# Mutating a nanobody against a Bacillales DNA-binding protein

The target is a DNA-binding protein from Bacillales: MKIKITKSGMKKDEGFFRTEFGEGRGIWCGAPVEPDTETDVEFELSELLMRWVDILPVPTSEFNTRLEGDKVVFTGVLENIEEDGTGFLRIGEGLVMFECLGEPMALGVFVEVQVRNVSIYPLSI

The starting nanobody, numbered sequentially rather than by an antibody scheme: QLQLVESGGGLVQAGGSMRLSCAASRNIRSKQMGWHRQAPGKQRELVAKIIGTIATYADSVKGRFTISRDNTKNTVYLQMNSLKVEDTAVYYCAAGRLIALPDYWGQGTQVTVSS

Here is the predicted structure of the unmutated complex.
Amino acid sequence: MKIKITKSGMKKDEGFFRTEFGEGRGIWCGAPVEPDTETDVEFELSELLMRWVDILPVPTSEFNTRLEGDKVVFTGVLENIEEDGTGFLRIGEGLVMFECLGEPMALGVFVEVQVRNVSIYPLSI
Amino acid sequence: QLQLVESGGGLVQAGGSMRLSCAASRNIRSKQMGWHRQAPGKQRELVAKIIGTIATYADSVKGRFTISRDNTKNTVYLQMNSLKVEDTAVYYCAAGRLIALPDYWGQGTQVTVSS
């Protein structure tokens, strides 16, 4: 996913970012970049998520990234969940990796994911 | 303990084509797979990645290279067309949750493009 880091956050290596679907916040896990530089990244949600609590089906078919207080909210397609609970949320052409527990959920549907801790991994492509 | 084995490398003239294969020892259906390359004296770089049906390419290979997968054979391919001398490198298959930090690497296959 292409993003721009727009400003520094309060924590070490924390940055606010913009995507084509909105805004977010996370910890930058790469070499420093100039503000407003467009960079391809992967996201990791740095929390163990609970299905049907932190991950909820939504009736929308629109991708979104937004800030809500101290949380980042991702809206996208639940692409898959492996047997070990490793999952991938798709937002446009972008991917968000997470780990989860809980009862099975339908794949290929739109979900909303709320998280406080996001790690941002730049790709050199 | 996923094992990755690359094949299909060798010598090719500039403008030619070559197809690399990466055989996986286990199911790769839900894994992020990629090809990296390392030219002499340079750092290893991501060339292409795929998860599900979504493929992404480095700018230097866009329009010339195609990554694909056959989940029934647990195999990932890299079709390389319009090869250039600067494509000369060892090509590595990689797998993981984050392709920026792969969990598994193959041993590599040499690709040499002559003028």
């Amino acid at each position: 996913m292409k993003i721009k880091i727009t400003k520094s956050g309060m924590k070490k290596d924390e940055g606010f970012f913009r995507t084509e679907f909105g805004e977010g916040r996370g910890i930058w896990c790469g070499a420093p970049v100039e503000p407003d530089t467009e960079t391809d990244v992967e996201f990791e949600l740095s929390e163990l998520l609970m299905r049907w609590v932190d991950i909820l089906p939504v009736p929308t078919s629109e991708f979104n990234t937004r800030l809500e207080g101290d949380k980042v909210v991702f809206t996208g397609v639940l692409e898959n969940i492996e047997e070990d609970g490793t999952g991938f949320l798709r937002i446009g052409e972008g991917l968000v990796m997470f780990e989860c527990l809980g009862e099975p959920m339908a794949l290929g549907v739109f979900v909303e994911v709320q998280v406080r801790n996001v790690s941002i991994y730049p790709l050199s492509i | 303990q996923l094992q990755l084995v690359e094949s299909g490398g060798g010598l090719v003239q500039a403008g030619g084509s070559m197809r690399l294969s990466c055989a996986a020892s286990r199911n790769i259906r839900s894994k992020q797979m990629g090809w990296h390359r390392q030219a002499p004296g340079k750092q290893r770089e991501l060339v292409a990645k795929i998860i599900g049906t979504i493929a992404t390419y480095a700018d230097s290979v866009k329009g010339r290279f195609t990554i694909s997968r056959d989940n029934t054979k647990n195999t990932v391919y890299l079709q390389m067309n319009s090869l250039k001398v600067e494509d000369t490198a060892v090509y590595y298959c990689a797998a993981g949750r984050l392709i920026a930090l792969p969990d598994y690497w193959g041993q590599g296959t040499q690709v040499t493009v002559s003028s």

Every structure and every mutation's effect is inferred from computational predictions of the interface, and none is measured.

## Round 1: L98->V/I99->F

The double mutant L98->V/I99->F ranks far worse than the starting design, which remains the parent. In the parent's CDR3 loop, L98 rests against target E42 and Y121, while the backbone of I99 hydrogen bonds to E42. Valine shortens one side chain and phenylalanine enlarges its neighbour, so either could unsettle this stretch. The variant has no reliable binding pose to show which does.

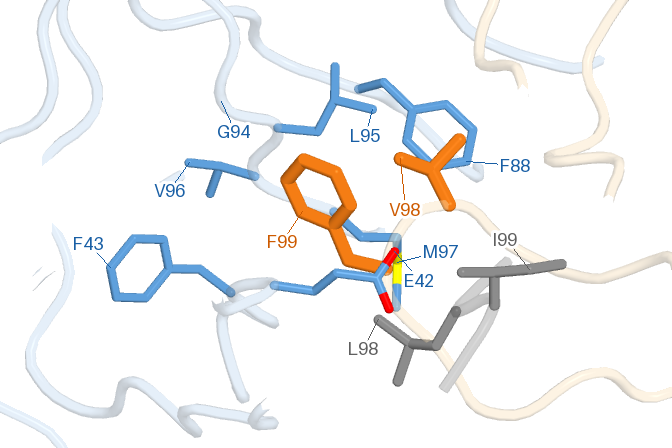
L98->V/I99->F laid onto the parent's pose, with old side chains in gray, new ones in orange and target residues, including E42, F88, L95 and M97, in blue. The close-ups each come from a single predicted structure, whose polar contacts are dashed; the description keeps to bonds found in a majority of the models.

## Round 2: I54->V

I54->V is predicted to be tolerated, ranking about level with the parent, which is kept. This CDR2 isoleucine lies against target R90, whereas valine only grazes R90 and E79. Binder A58 also loses its contact with target I125. Neither loss appears to cost much here.

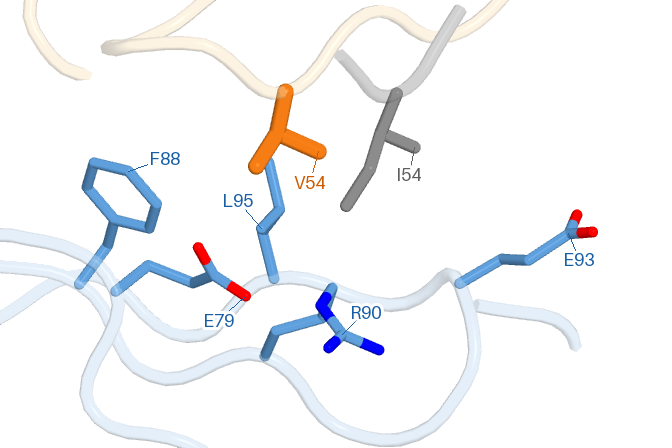
I54->V beside target E79, F88, R90, E93 and L95.

## Round 3: L98->R

With L98->R, the nanobody is predicted to bind more weakly. Arginine might seem a natural partner for target E42, but the variant cannot be placed with confidence. Leucine's contact with target E42 and Y121 probably depends on a compact, nonpolar shape that a long, charged side chain reproduces poorly.

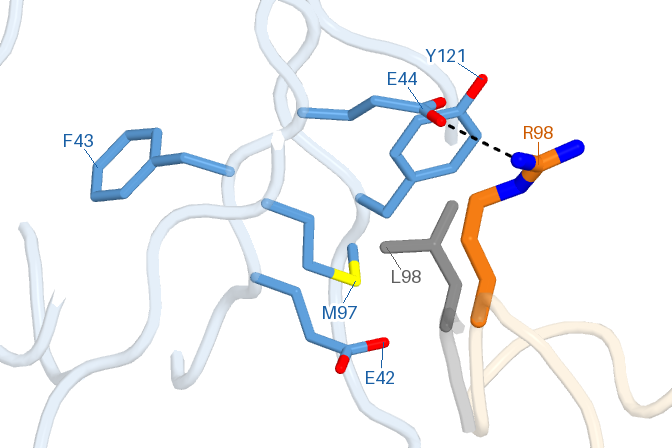
L98->R near target E42, E44, M97 and Y121.

## Round 4: S30->L/I99->F

S30->L/I99->F is expected to reduce affinity sharply. In the parent, the small CDR1 residue S30 sits against target E82, so leucine would bring nonpolar bulk to a charged surface. Phenylalanine at binder position 99 has now appeared in two large losses, which casts suspicion on it, although each time it has had a partner.

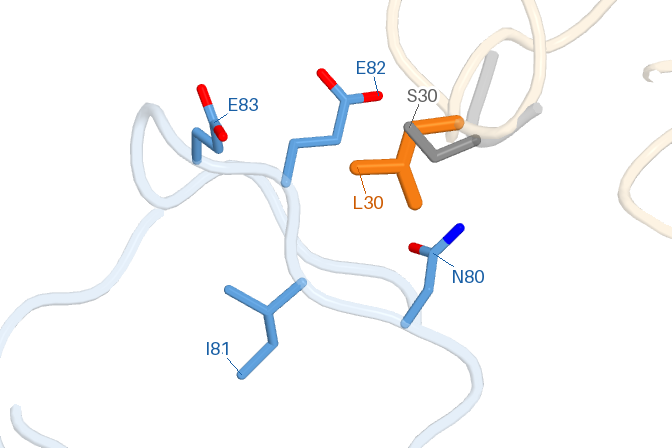
S30->L laid onto the parent's pose, with target N80, I81, E82 and E83.

## Round 5: A100->L

On its own, A100->L is predicted to be severely damaging. Like binder I99, A100 hydrogen bonds to target E42 through its backbone. Leucine has the same backbone groups, yet no dependable pose emerges. A backbone bond requires the main chain to approach closely, and a larger side chain may prevent that approach.

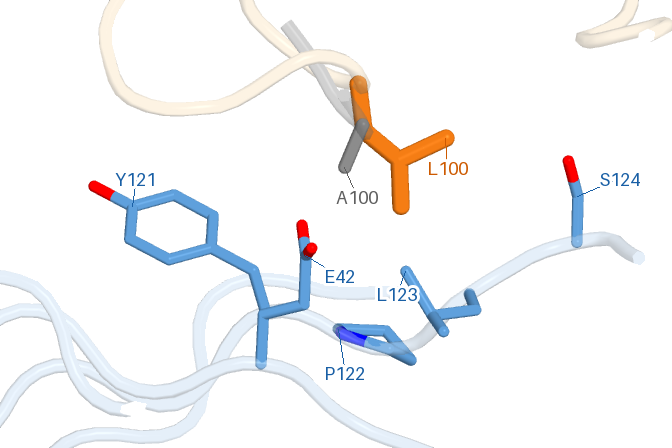
A100->L among target E42, Y121, P122, L123 and S124.

## Round 6: I54->D/I99->Y

The I54->D/I99->Y variant underperforms in silico by a wide margin. Aspartate could in principle pair with target R90, which binder I54 touches, but no credible complex supports that idea. Tyrosine again puts a ring on a residue whose backbone holds target E42. The result fits a dislike of aromatics at binder position 99, without clearing the aspartate.

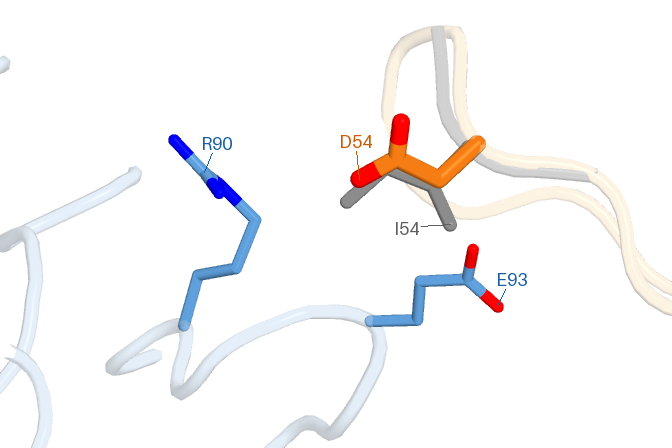
I54->D laid onto the parent's pose, beside target R90 and E93.

## Round 7: R97->K/L98->T

Much weaker binding is predicted for R97->K/L98->T. Binder R97 lies across target T86 and M97 and forms a salt bridge with target E99. Lysine keeps the charge but lacks arginine's flat guanidinium group, while threonine offers target E42 and Y121 less nonpolar surface than leucine does. Either change could account for the loss.

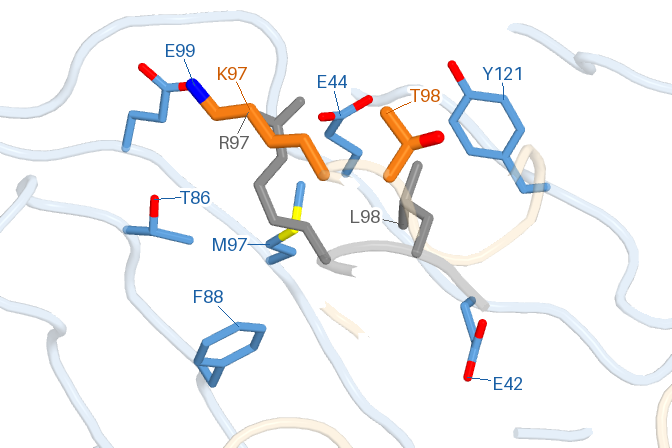
R97->K/L98->T with target E42, T86, M97, E99 and Y121.

## Round 8: L98->K

L98->K ranks worse than the parent and leaves the pose uncertain. Both lysine and arginine have now fallen short as single replacements, despite the nearby target E42 and E44. A neighbouring acid does not guarantee a useful salt bridge: a charged group must be placed well enough to repay the cost of shedding its water.

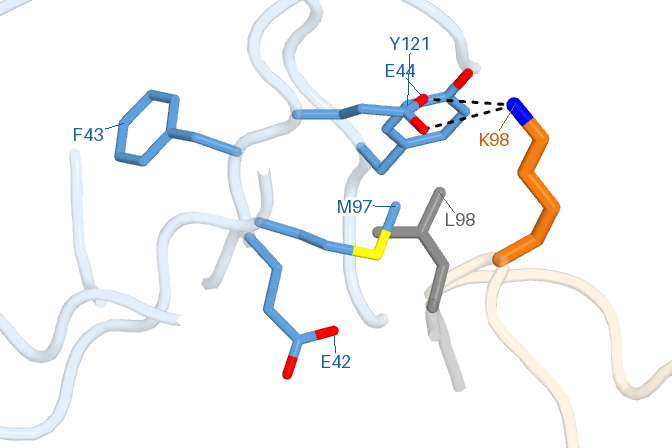
L98->K near target E42, E44, M97 and Y121.

## Round 9: S30->L/A100->I

Together, S30->L/A100->I are expected to reduce affinity greatly. Both enlarge small binder residues, one touching target E82 and the other bonded to target E42. Their effects cannot be separated, but round 5 makes crowding at position 100 a plausible contributor.

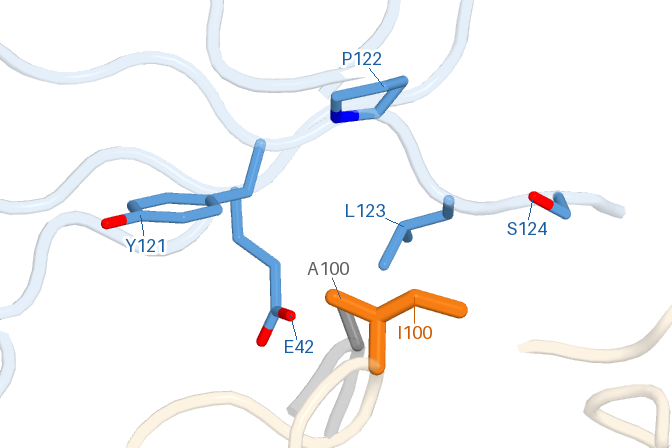
A100->I among target E42, Y121, P122, L123 and S124.

## Round 10: I51->A/L98->G

I51->A/L98->G ranks far below the parent. Binder I51 contacts the hydrophobic target residues F88 and L95, and alanine has less reach. Glycine at 98 removes the side chain that meets target E42 and Y121, and makes the loop more flexible. Earlier rounds point toward position 98, so this result says little about whether I51 is needed.

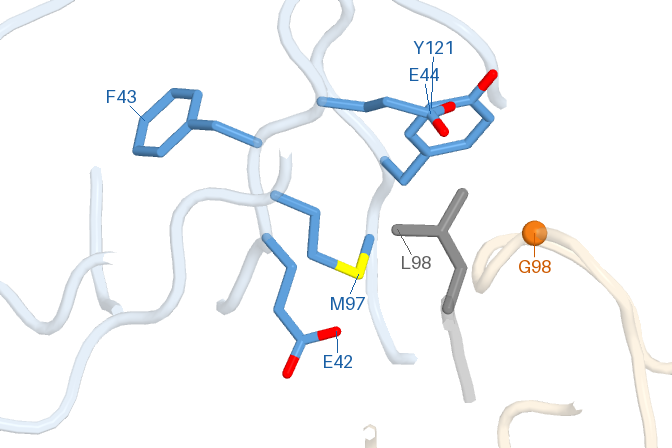
L98->G with target E42, E44, M97 and Y121.

## Round 11: S30->G/A100->P

The pair S30->G/A100->P is predicted to be damaging. Glycine removes the serine side chain beside target E82. Proline restricts the backbone and has no amide hydrogen to donate, which could break the bond from binder position 100 to target E42. With two mutations and no trustworthy pose, that remains an inference.

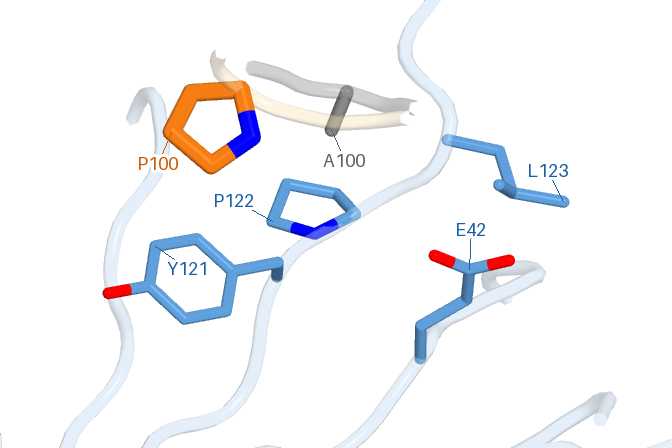
A100->P beside target E42, Y121, P122 and L123.

## Round 12: I54->P/R97->L

I54->P/R97->L underperforms the parent in silico. Leucine at binder position 97 might still lie against target M97, but it cannot form the salt bridge to target E99. Proline may also reshape CDR2 where it meets target R90, so the cause is unresolved.

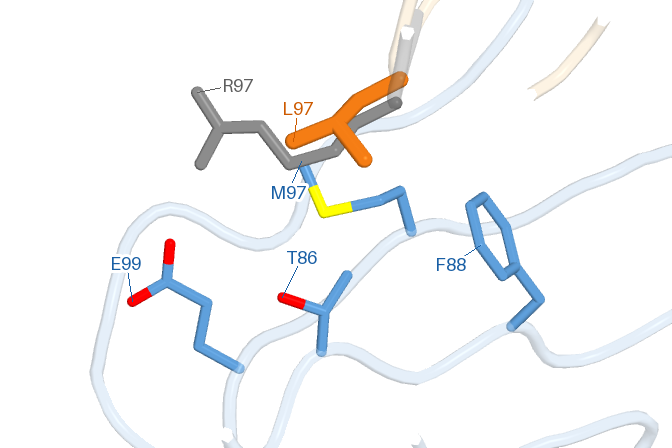
R97->L with target T86, F88, M97 and E99.

## Round 13: S30->L/T56->I

S30->L/T56->I is predicted to bind more weakly, so the starting design is still the parent. There, T56 only brushes target I125, and S30 touches target E82. Because CDR3 is unchanged this time, the case against leucine at 30 grows, although the new isoleucine could also be responsible.

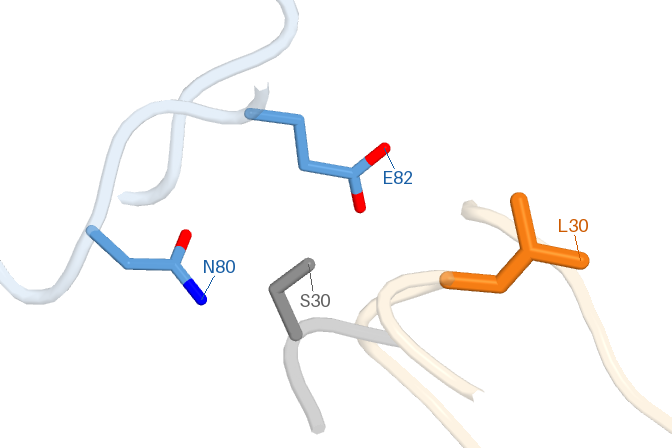
S30->L laid onto the parent's pose, near target N80 and E82.

## Round 14: G52->F/L101->I

G52->F/L101->I is predicted to bind more tightly and becomes the parent. Binder G52 has no consistent target contact, whereas phenylalanine reaches target E79, N80 and F88. Isoleucine at 101 keeps leucine's contact with target Y121, and binder K49 gains one with target L123. The surface covered by the new ring is the likeliest explanation, though neither mutation is tested alone.

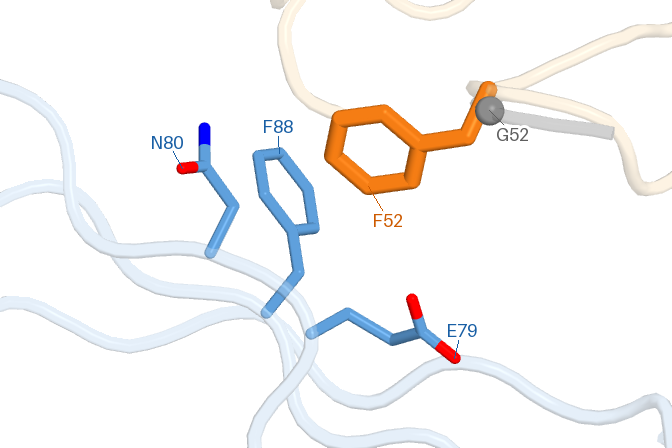
G52->F beside target E79, N80 and F88.

## Round 15: S30->L/L98->F

Against the new parent, S30->L/L98->F ranks far worse and is dropped. Binder L98 now nestles among target E42, M97 and Y121. Phenylalanine is also nonpolar, but its broad, rigid ring may not fit that space. Leucine at binder position 30 again confounds the comparison.

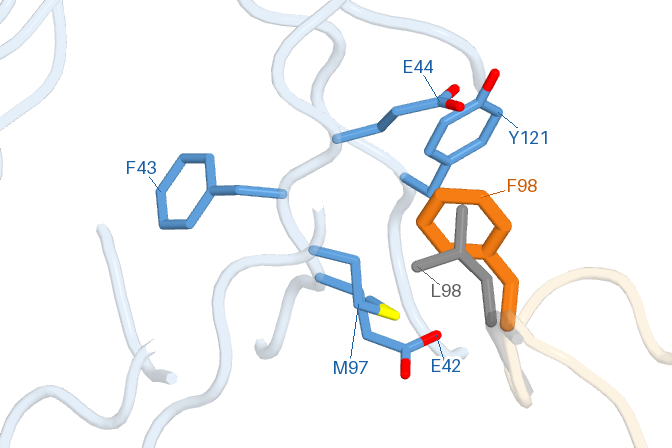
L98->F among target E42, E44, M97 and Y121.

## Round 16: F52->M

F52->M is expected to leave affinity about unchanged, and the parent keeps its phenylalanine. Methionine still touches target N80 and F88, although the contact with target E79 is lost, as is the one between binder K49 and target L123. This suggests that a sizeable nonpolar side chain serves here, aromatic or not.

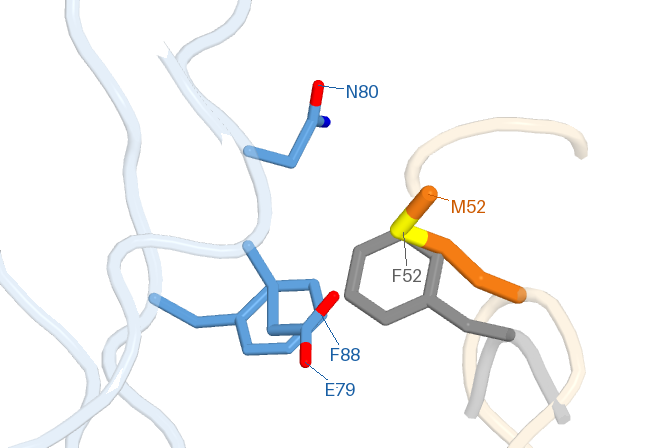
F52->M beside target E79, N80 and F88.

## Round 17: Q32->Y/I101->M

Q32->Y/I101->M is predicted to be highly damaging, and the parent stands. Binder Q32 hydrogen bonds to target E42, the residue that the CDR3 backbone also holds, and a bulky tyrosine might crowd that arrangement. Alternatively, methionine at 101 could sit less well against target Y121. The modelled pose is too uncertain to decide.

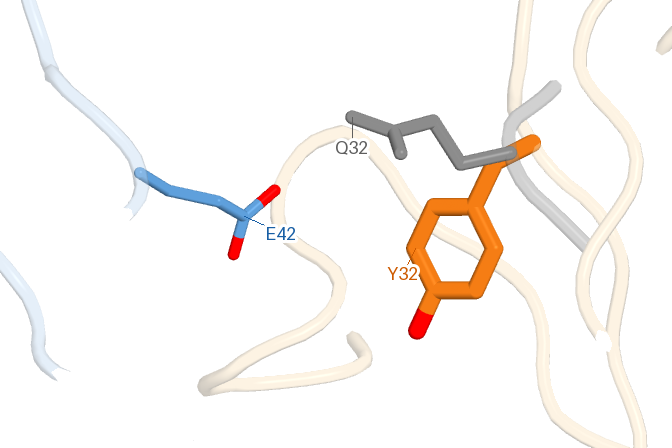
Q32->Y next to target E42.

## Round 18: A55->T

The single mutation A55->T outperforms the parent in silico and is carried forward. Neither alanine nor threonine at this CDR2 position touches the target consistently, so the contacts do not explain the gain.

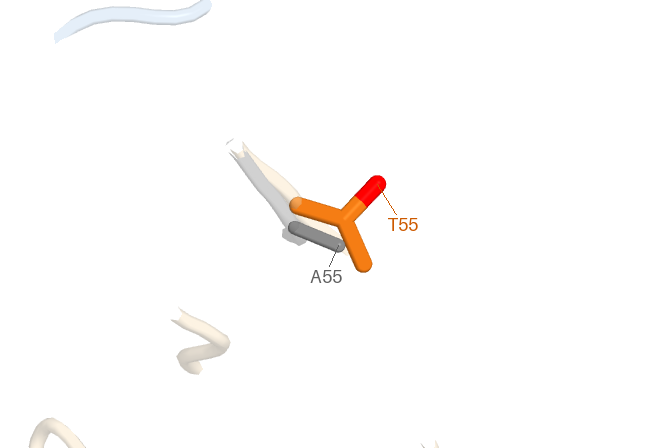
A55->T, with no target residue close enough to draw.

## Round 19: S30->G/I51->G

S30->G/I51->G is expected to enhance affinity greatly, and both mutations are kept. In the parent, S30 hydrogen bonds to target E82, and I51 leans on target F88 and L95. Afterwards, G30 only skims E82 and F88, and G51 has no lasting contact.

The gains appear elsewhere. Binder T53 forms a hydrogen bond to target E79 and binder L98 reaches target L95, while binder Q32 gives up its bond to target E42. Removing the side chains may let the loops settle differently against the target. Neither glycine can be credited alone, but the presence of S30->G in round 11 shows why a losing pair does not rule out both its members.

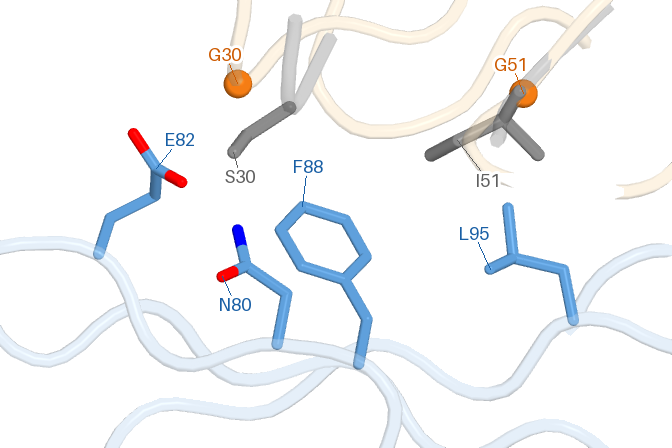
S30->G/I51->G with target N80, E82, F88 and L95.

## The final design

The best design carries S30->G/I51->G/G52->F/A55->T/L101->I. It ranks far better than the start, and its interface is predicted with confidence.

Its sequence is: QLQLVESGGGLVQAGGSMRLSCAASRNIRGKQMGWHRQAPGKQRELVAKIGFTITTYADSVKGRFTISRDNTKNTVYLQMNSLKVEDTAVYYCAAGRLIAIPDYWGQGTQVTVSS

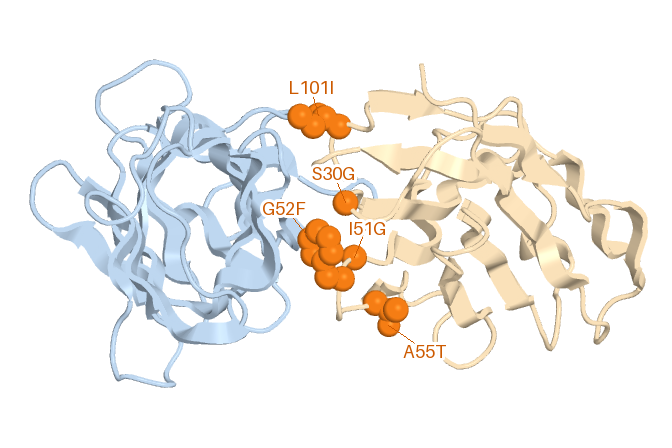
The whole final complex, with the target in pale blue, the binder in pale orange and side chains that differ from the start as orange spheres.

## What this target wants from a binder

The predictions favor a CDR3 that fits closely against a site made mostly of strands. The backbones of binder I99 and A100 hold target E42, which also forms a salt bridge with binder K49. Arginine at binder position 97 supplies both packing and a charge partner for target E99. Leucine is favored at 98, where it meets target E42, L95, M97 and Y121, along with a small alanine at 100 and a branched nonpolar residue at 101 against Y121.

Around that core, the predictions favor phenylalanine or methionine at binder position 52 over target N80 and F88, glycines together at 30 and 51, and threonine at 55. Binder T53 offers a hydrogen bond to target E79, and position 54 accepts isoleucine or valine near target R90. The binder's framework residue L46, never varied here, holds the target loop from L123 to I125.

The clearest things to avoid are a positive charge at binder position 98 and added bulk at 100. Aromatics at 99, leucine at 30, tyrosine at 32 and replacements for R97 also look unfavorable in the predictions, though that evidence comes only from paired mutations.